# Editing an antibody Fv against glucose-inhibited division protein A

Target, glucose-inhibited division protein A from Enterobacteriaceae (possibly a single domain): MRSKSSWRNENTLLPATLDYRQVSGLSNEVIAKLNDHKPASIGQASRISGVTPAAISILLVWLKKQGMLRRSA

Starting Fv: VH: QVQLQQPGADLVRPGVSVKLSCKASGYTFTNHDMNWVKQRPGQGLEWIGMIYPSRDKTRLSQKFKDKATLTVDKSSSTAYMQLSSPTSEDSAVYYCAREAPNSFGLDYWGQGTLVTVSA VL: DIVLTQSPASLTVSLGQRATISCRASKSVDVGVFSLLEWYQQKPGQPPKLLIYRASNLASGIPARFSGSGSRTDFTLTINPVEADDVATYYCQQFAILPDTFGGGTKLEIK

A model of the two together, with the target as the first chain:
């Protein structure tokens, strides 16, 4: 199965006000879906149809670079 | 075609701050992080930091937090790095390098500016 | 900071042979499904040139005789077959955990 770090990423919070056009490397389709759904966490984002593991990985890298990595309880 | 233009050389007196430029062309400047990398003569590569041009946000290596200041001028698509209080340890080639979307590698590099801090 | 340890520091191979360069990270450089480990080639007087991104993906315009493999902490750049144009210093880089760091470099020479 996936590593323990993959498990922990699901609880990573997403900023409520994030415009996903700011996230370098996301496709226009993924941007639209994320902006429409406004998921609260990486886990929620990962379950949106068309949001691939690669897109989630791009988002995680972006959050890390912005100093925005936060976890839910 | 993506280009990052840097002046070839800069001779600097100790203690006199210097501001290095990196003019970008051939792409949308605000869509890519700009990175700065130091290489002393005959030595390896050392990451200084990065700036995201569309946001007022920089990330610096701790080693350089009191040495380097990264800025951009979006209207001229130019990134800058200022070195404060240069010493001989700051004599090096300084590269600017663009981060690629999706791949996260540094896909285009400037030719580098050789900074020489005179004794 | 993540330390990237490259080995060997220098490598001499014959034309047409395989060169293998190792990069080991002090901590995992995996983020999601990506291994955020890049390889660069640098010839004297030139800036580094991206060869491999995300551990195993060939950068645009790079010949297929370059390849990368590995995940987490152990990575390999392979050049097969080695050609005269490959004389250079090779660096690995990670940016999974800030600050970004580079390996110490591996100098490739041809005997």
């Amino acid at each position: 199965m996936r590593s323990k770090s993959s498990w922990r990423n699901e609880n990573t919070l997403l900023p409520a006000t994030l415009d996903y056009r700011q996230v370098s490397g996301l496709s226009n389709e993924v941007i639209a879906k994320l902006n429409d759904h406004k998921p609260a966490s990486i886990g929620q984002a990962s379950r949106i149809s068309g949001v691939t593991p690669a897109a989630i990985s791009i988002l995680l890298v972006w959050l890390k670079k912005q100093g925005m990595l936060r976890r839910s309880a | 075609q993506v280009q990052l233009q840097q002046p070839g050389a800069d001779l600097v007196r100790p203690g006199v701050s210097v501001k290095l430029s990196c003019k970008a062309s051939g792409y949308t400047f605000t869509n890519h992080d700009m990175n700065w990398v130091k290489q002393r003569p005959g030595q390896g590569l050392e990451w200084i930091g990065m700036i995201y041009p569309s946001r007022d946000k920089t990330r610096l290596s701790q080693k350089f937090k009191d040495k380097a200041t990264l800025t951009v001028d979006k209207s001229s698509s130019t990134a800058y790095m200022q070195l404060s209080s240069p010493t001989s340890e700051d004599s090096a080639v300084y590269y600017c390098a663009r981060e690629a979307p999706n791949s996260f590698g540094l896909d285009y590099w400037g030719q580098g500016t050789l900074v020489t801090v005179s004794a | 900071d993540i330390v990237l340890t490259q080995s060997p520091a220098s490598l001499t191979v014959s034309l047409g042979q395989r060169a293998t360069i190792s990069c080991r990270a002090s901590k995992s450089v995996d983020v999601g499904v990506f291994s955020l480990l890049e390889w660069y080639q640098q010839k004297p007087g030139q800036p580094p040139k991206l060869l491999i991104y995300r551990a195993s993906n060939l950068a645009s315009g790079i010949p297929a005789r370059f390849s990368g493999s590995g995940s987490r902490t152990d990575f390999t750049l392979t050049i097969n077959p080695v050609e005269a144009d490959d004389v250079a210093t090779y660096y690995c880089q990670q940016f999974a955990i800030l600050p970004d760091t580079f390996g110490g470099g591996t100098k490739l020479e041809i005997k």

Numbering is sequential along each chain, not an antibody scheme. All structures and outcomes here were computed, and none was measured in an assay.

## The site

The site was mostly helical. Light-chain Val31, Val33, Phe34 and Leu36, with heavy-chain Phe104, covered a largely nonpolar patch formed by target Pro53, Ala54, Ser57, Ile58, Leu60 and Val61. Further along, heavy-chain Asp33 and Glu99 formed salt bridges with target Lys65, while CDR-H2 made hydrogen bonds to target Gln66 and the Lys65 backbone.

Each step was compared with the best design so far, called the reference.

## Step 1: heavy-chain Phe104Ile and light-chain Phe34Ser

With the starting Fv as the baseline, these edits sharply lowered predicted affinity. Heavy-chain Phe104 had rested against target Ile58 and Val61, and light-chain Phe34 against target Ala54, Ser57 and Ile58. The variant could not be placed reliably, so its contacts were unknown. Removing both rings probably left too little cover for the nonpolar patch.

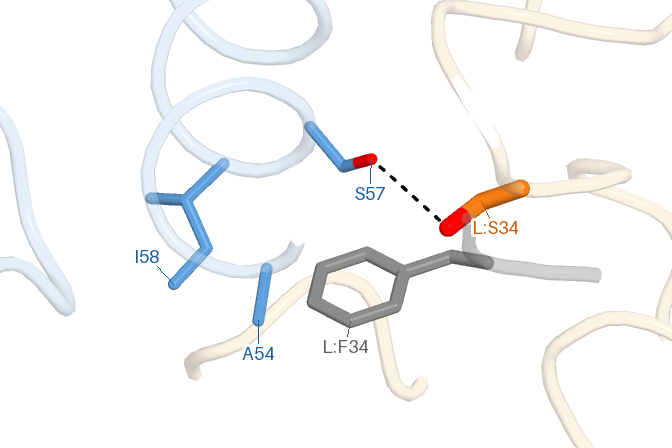
Light-chain Phe34Ser beside target Ala54, Ser57 and Ile58, with the old side chain gray, the new one orange and target residues blue. Throughout, dashed lines are the polar contacts of just the one model drawn; the description keeps to bonds found in a majority of the models.

## Step 2: heavy-chain Tyr52Thr and light-chain Ile97Val

With this pair, predicted binding improved, and the variant became the reference. Heavy-chain Tyr52 had only grazed target Gln22, whereas threonine made a hydrogen bond to target Gln66. Its short, hydroxyl-bearing side chain plausibly suited the glutamine better, although neither edit was tested alone. Light-chain position 97 lost its faint contact with target Lys64.

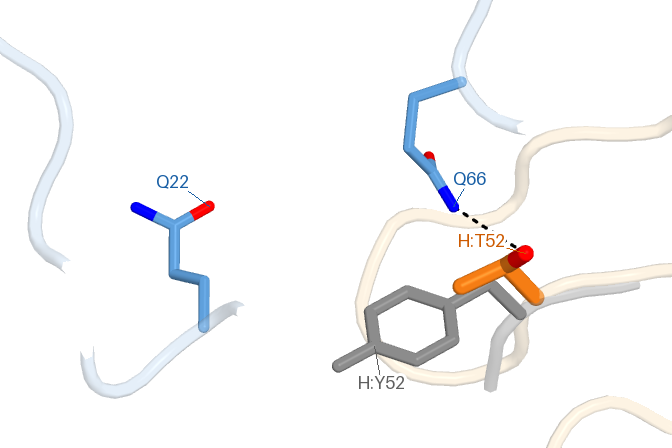
Heavy-chain Tyr52Thr with target Gln22 and Gln66.

## Step 3: heavy-chain Asp33Ala and Pro101Arg

The model estimated that these edits boosted binding, and both were carried forward. Heavy-chain Asp33 no longer had a steady target contact, so alanine removed no stable salt bridge. Arginine lay against target Ser24, as proline had. Any benefit may have been indirect: heavy-chain Arg55 gained packing with target Gln66, and heavy-chain Phe104 with target Lys65, although heavy-chain Asn31 lost a backbone hydrogen bond to target Ser24.

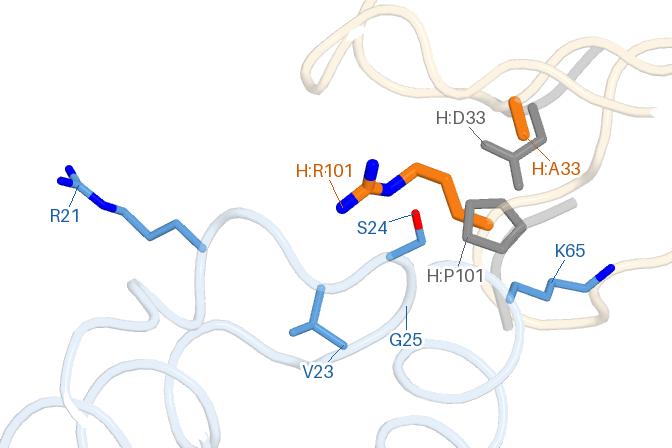
Heavy-chain Pro101Arg and Asp33Ala with target Ser24, Gly25 and Lys65.

## Step 4: heavy-chain Thr52Ile and light-chain Leu98Arg

In this mutant, modelled binding was greatly diminished, and the reference stood. Isoleucine still touched target Gln66 but had no hydroxyl to bond with it. Heavy-chain Arg55 also lost its contacts with target Trp62 and Gln66, suggesting that a small polar network had come apart. Light-chain Arg98 found no steady partner where leucine had brushed target Lys64.

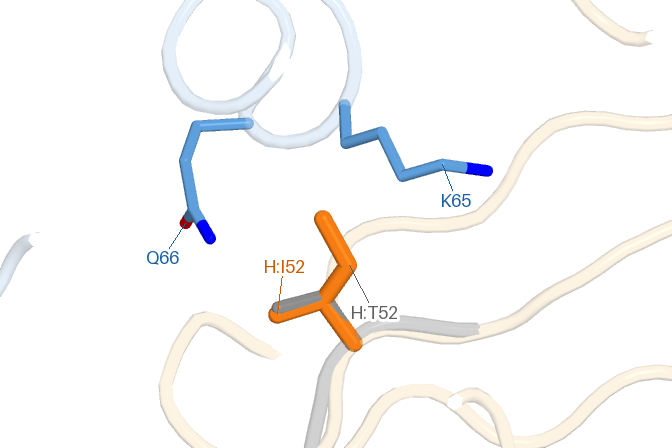
Heavy-chain Thr52Ile near target Lys65 and Gln66, with the old binder laid onto the new pose.

## Step 5: heavy-chain Arg101Asp and light-chain Phe95Ser

The predicted outcome of these edits was a large loss of binding. Heavy-chain Asp101 kept contact with target Ser24 and added Gly25. Light-chain Phe95 had leaned on target Val61 and Lys65, while serine scarcely reached the lysine. The charge reversal, or the replacement of a hydrophobic side chain with a polar one, may have been responsible. Neither edit was kept.

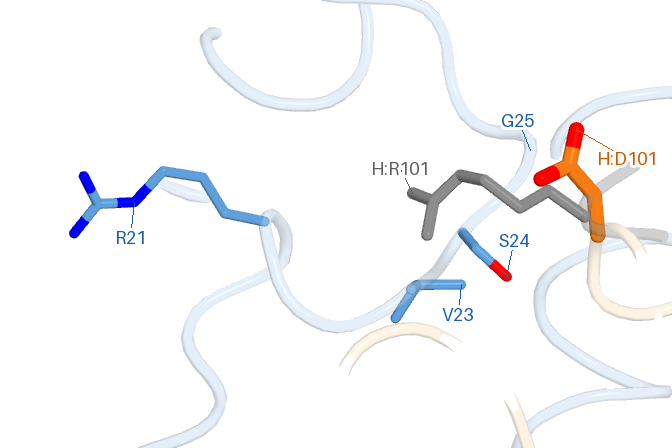
Heavy-chain Arg101Asp with target Arg21, Val23, Ser24 and Gly25.

## Step 6: light-chain Leu98Trp and Asp100Glu

Against the reference, this pair greatly lowered predicted affinity and was discarded. The longer glutamate formed a salt bridge with target Lys65, while tryptophan, like leucine, only skimmed target Lys64. However, heavy-chain Thr52 lost its hold on target Gln66, and heavy-chain Arg55 left target Trp62. Those losses may have outweighed the new charge pair.

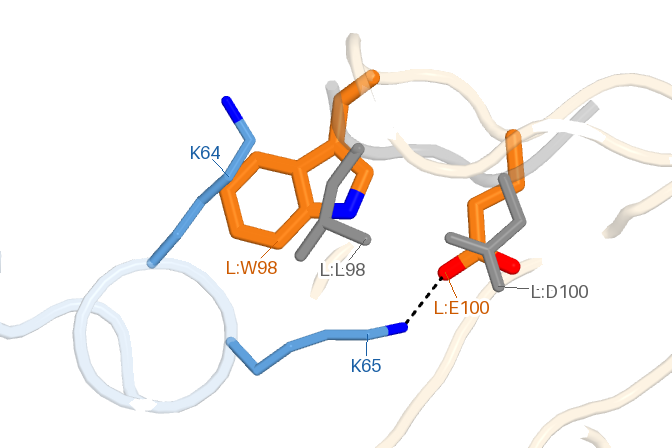
Light-chain Asp100Glu and Leu98Trp with target Lys64 and Lys65.

## Step 7: heavy-chain Glu99Gly and Arg101Gln

With these edits, computed binding weakened severely, leaving the reference unchanged. Glycine gave up both the salt bridge and the packing with target Lys65, and glutamine hardly met target Ser24. The pose shifted, and heavy-chain Thr52 and Arg55 lost their hydrogen bonds to target Gln66. The glutamate had probably helped to position the Fv.

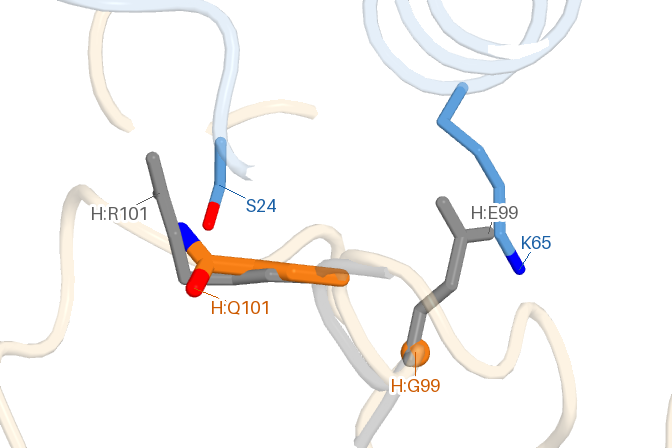
Heavy-chain Arg101Gln and Glu99Gly near target Ser24 and Lys65, with the old binder laid onto the new pose.

## Step 8: heavy-chain Arg59Gln and light-chain Phe34Val

The model estimated that this pair strongly diminished binding, so it was dropped. Heavy-chain Arg59 had bonded to the backbone of target Lys64 and Lys65, but glutamine held only Lys65. Light-chain Val34 retained target Ala54 and Ser57 but lost Ile58. Both replacements appeared too short to span the original partners, despite new contacts elsewhere.

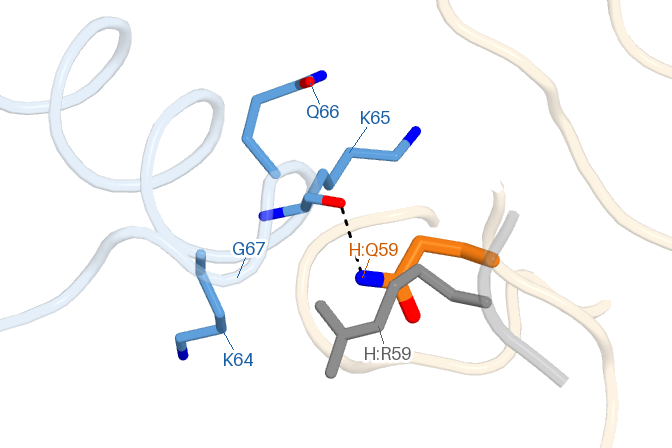
Heavy-chain Arg59Gln with target Lys64, Lys65, Gln66 and Gly67.

## Step 9: heavy-chain Asn102Leu and light-chain Ala96Trp

This mutant had diminished predicted binding and was not kept. Leucine sat more firmly against target Gly25 than asparagine had. Tryptophan preserved a backbone hydrogen bond to target Lys64 and added packing with Lys64 and Leu69. Light-chain Val31 lost target Val61, but the contacts did not clearly explain the decline.

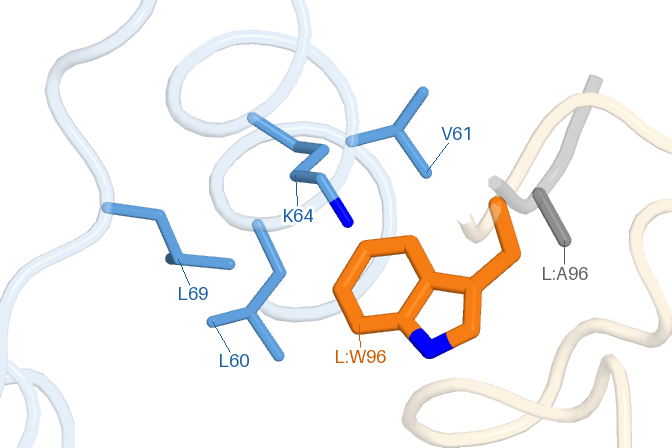
Light-chain Ala96Trp with target Leu60, Val61, Lys64 and Leu69.

## Step 10: heavy-chain Arg55Pro and Phe104Tyr

For modelled engagement of the target, these edits brought a loss, and the reference remained. Arginine had contacted target Trp62 and bonded to Gln66, whereas proline, with no hydrogen bond donor, only grazed Gln66. Tyrosine bonded to the backbone of target Ser24 and kept Val61, but lost Ile58 and Lys65. That new bond seemingly could not offset the losses.

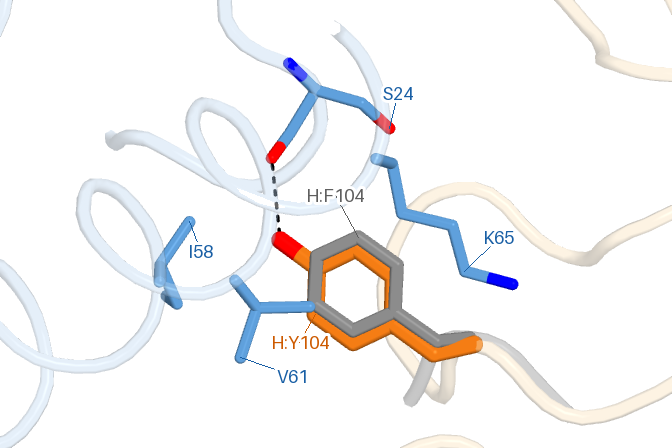
Heavy-chain Phe104Tyr with target Ser24, Ile58, Val61 and Lys65.

## Step 11: heavy-chain Arg101Pro and light-chain Phe95Leu

Relative to the reference, these edits raised predicted affinity, and both were adopted. The restored proline lay against target Gly25 as well as Ser24, and heavy-chain Asn31 regained its backbone hydrogen bond to that serine. Proline's rigidity may have steadied the loop. Light-chain Leu95 gave up phenylalanine's packing with target Val61 and Lys65, so those contacts appeared dispensable here.

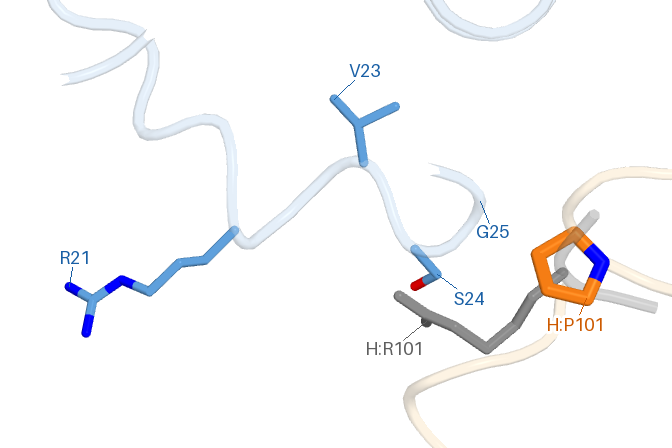
Heavy-chain Arg101Pro with target Arg21, Val23, Ser24 and Gly25.

## Step 12: heavy-chain Pro101Thr and Phe104His

With this pair, predicted binding weakened greatly, and neither edit was retained. Threonine only brushed target Ser24, where proline had covered Ser24 and Gly25. Histidine kept target Val61 but lost Ile58, perhaps because its smaller, more polar ring suited that hydrophobic surface poorly. Heavy-chain Thr52 also let go of target Gln66.

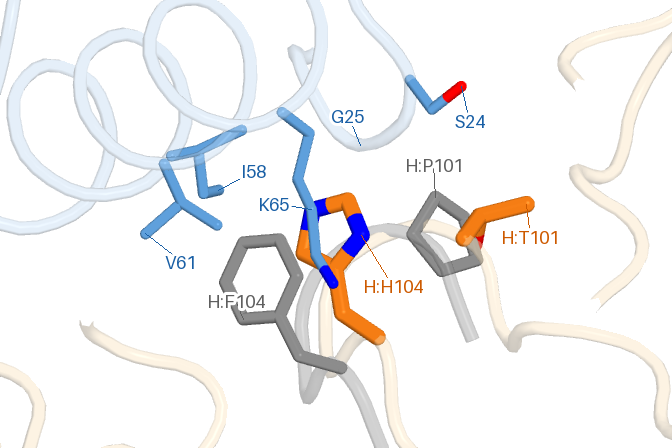
Heavy-chain Phe104His and Pro101Thr with target Ser24, Gly25, Ile58 and Val61.

## Step 13: heavy-chain Thr52His and light-chain Val33Gly

The model estimated that these edits sharply reduced binding, and the reference stood. Threonine had bonded to target Gln66, while valine had touched target Pro53 and made a backbone hydrogen bond to Ser57. No reliable pose emerged, so crowding by histidine and loosening of CDR-L1 by glycine remained conjectures.

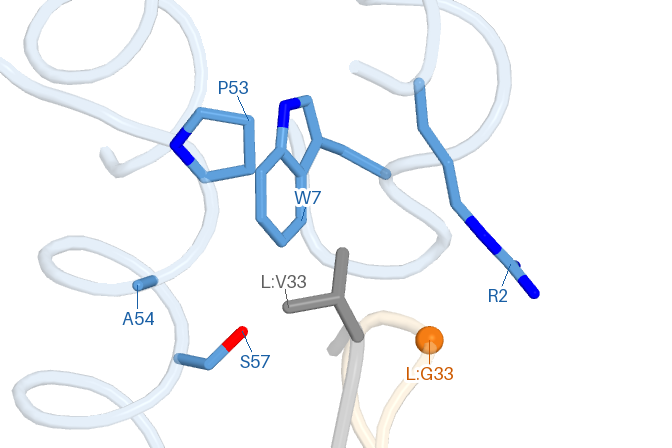
Light-chain Val33Gly near target Pro53, Ala54 and Ser57, with the variant laid onto the earlier design's pose.

## Step 14: heavy-chain Thr52Glu and light-chain Leu36Phe

In this mutant, computed binding was much diminished, and both edits were dropped. Glutamate still bonded to target Gln66 but lacked threonine's packing, and heavy-chain Arg55 lost packing with target Trp62 and Gln66. Phenylalanine contacted target Val61, as leucine had. Close fit around the glutamine may therefore have mattered alongside hydrogen bonding.

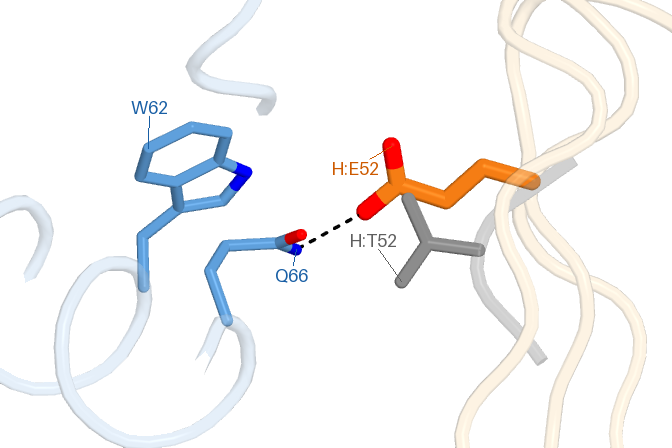
Heavy-chain Thr52Glu with target Trp62 and Gln66.

## Step 15: heavy-chain Phe104Met and light-chain Gly32Ala

The predicted result of these edits was a large loss of binding, leaving the reference in place. Methionine made no steady contact where phenylalanine had covered target Ile58 and Val61, suggesting that shape mattered as well as hydrophobicity. Alanine settled against target Ser57, which glycine had only skimmed, but apparently could not compensate.

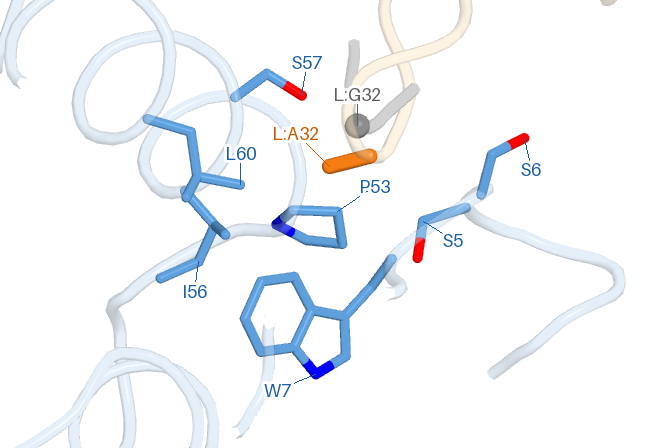
Light-chain Gly32Ala with target Trp7, Ser57 and Leu60.

## Step 16: heavy-chain Lys57Arg and light-chain Gly32Arg

With the reference as the baseline, this pair lowered predicted affinity and was not kept. Heavy-chain Arg57 retained lysine's packing with target Gln66 and added a hydrogen bond to its backbone. Light-chain Arg32 lay against target Asn9, Ile56 and Leu60, replacing glycine's faint contacts. These gains left the decline unexplained.

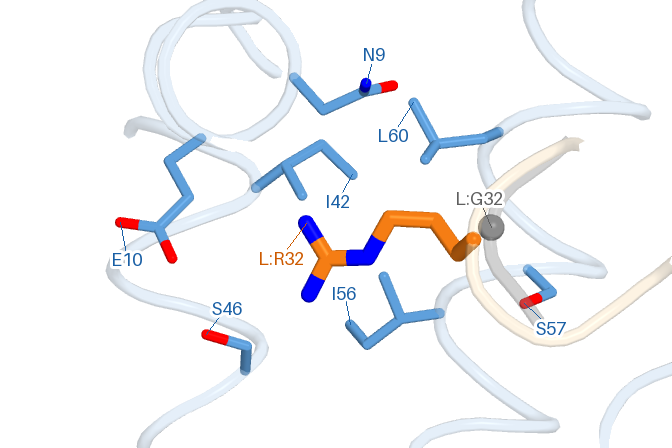
Light-chain Gly32Arg with target Asn9, Ile56 and Leu60.

## The final design

The best design came from step 11: VH: QVQLQQPGADLVRPGVSVKLSCKASGYTFTNHAMNWVKQRPGQGLEWIGMITPSRDKTRLSQKFKDKATLTVDKSSSTAYMQLSSPTSEDSAVYYCAREAPNSFGLDYWGQGTLVTVSA VL: DIVLTQSPASLTVSLGQRATISCRASKSVDVGVFSLLEWYQQKPGQPPKLLIYRASNLASGIPARFSGSGSRTDFTLTINPVEADDVATYYCQQLAVLPDTFGGGTKLEIK

It carried heavy-chain Asp33Ala and Tyr52Thr with light-chain Phe95Leu and Ile97Val. Its interface was confidently modelled, and its predicted binding was far better than at the start.

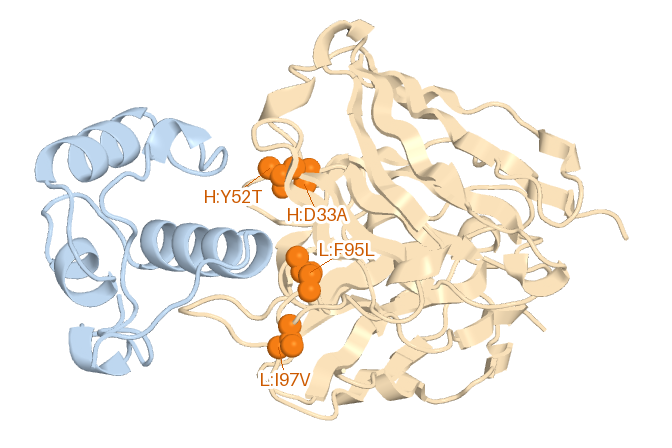
The final complex, with the target pale blue, the binder pale orange and side chains that differ from the start as orange spheres.

## What this target wants

Because edits came in pairs, preferences at single positions are inferences. Over target Ile58 and its neighbours, the predictions favored phenylalanine at heavy-chain 104 and light-chain 34, flanked by aliphatic light-chain Val31, Val33 and Leu36.

Around target Lys65 and Gln66, they favored a closely fitted polar set on the heavy chain: Glu99 for the salt bridge, Arg59 for backbone hydrogen bonds, and small Thr52 with long Arg55 to both bond and pack with the glutamine. Beside target Ser24 and Gly25, the best design used heavy-chain Pro101 and a backbone hydrogen bond from heavy-chain Asn31.

The predictions disfavored replacing either of those phenylalanines, removing the acid that paired with target Lys65, or disturbing the fit around target Gln66. Larger side chains at light-chain 32, 96 and 98 appeared only in losing pairs, even when they added contacts.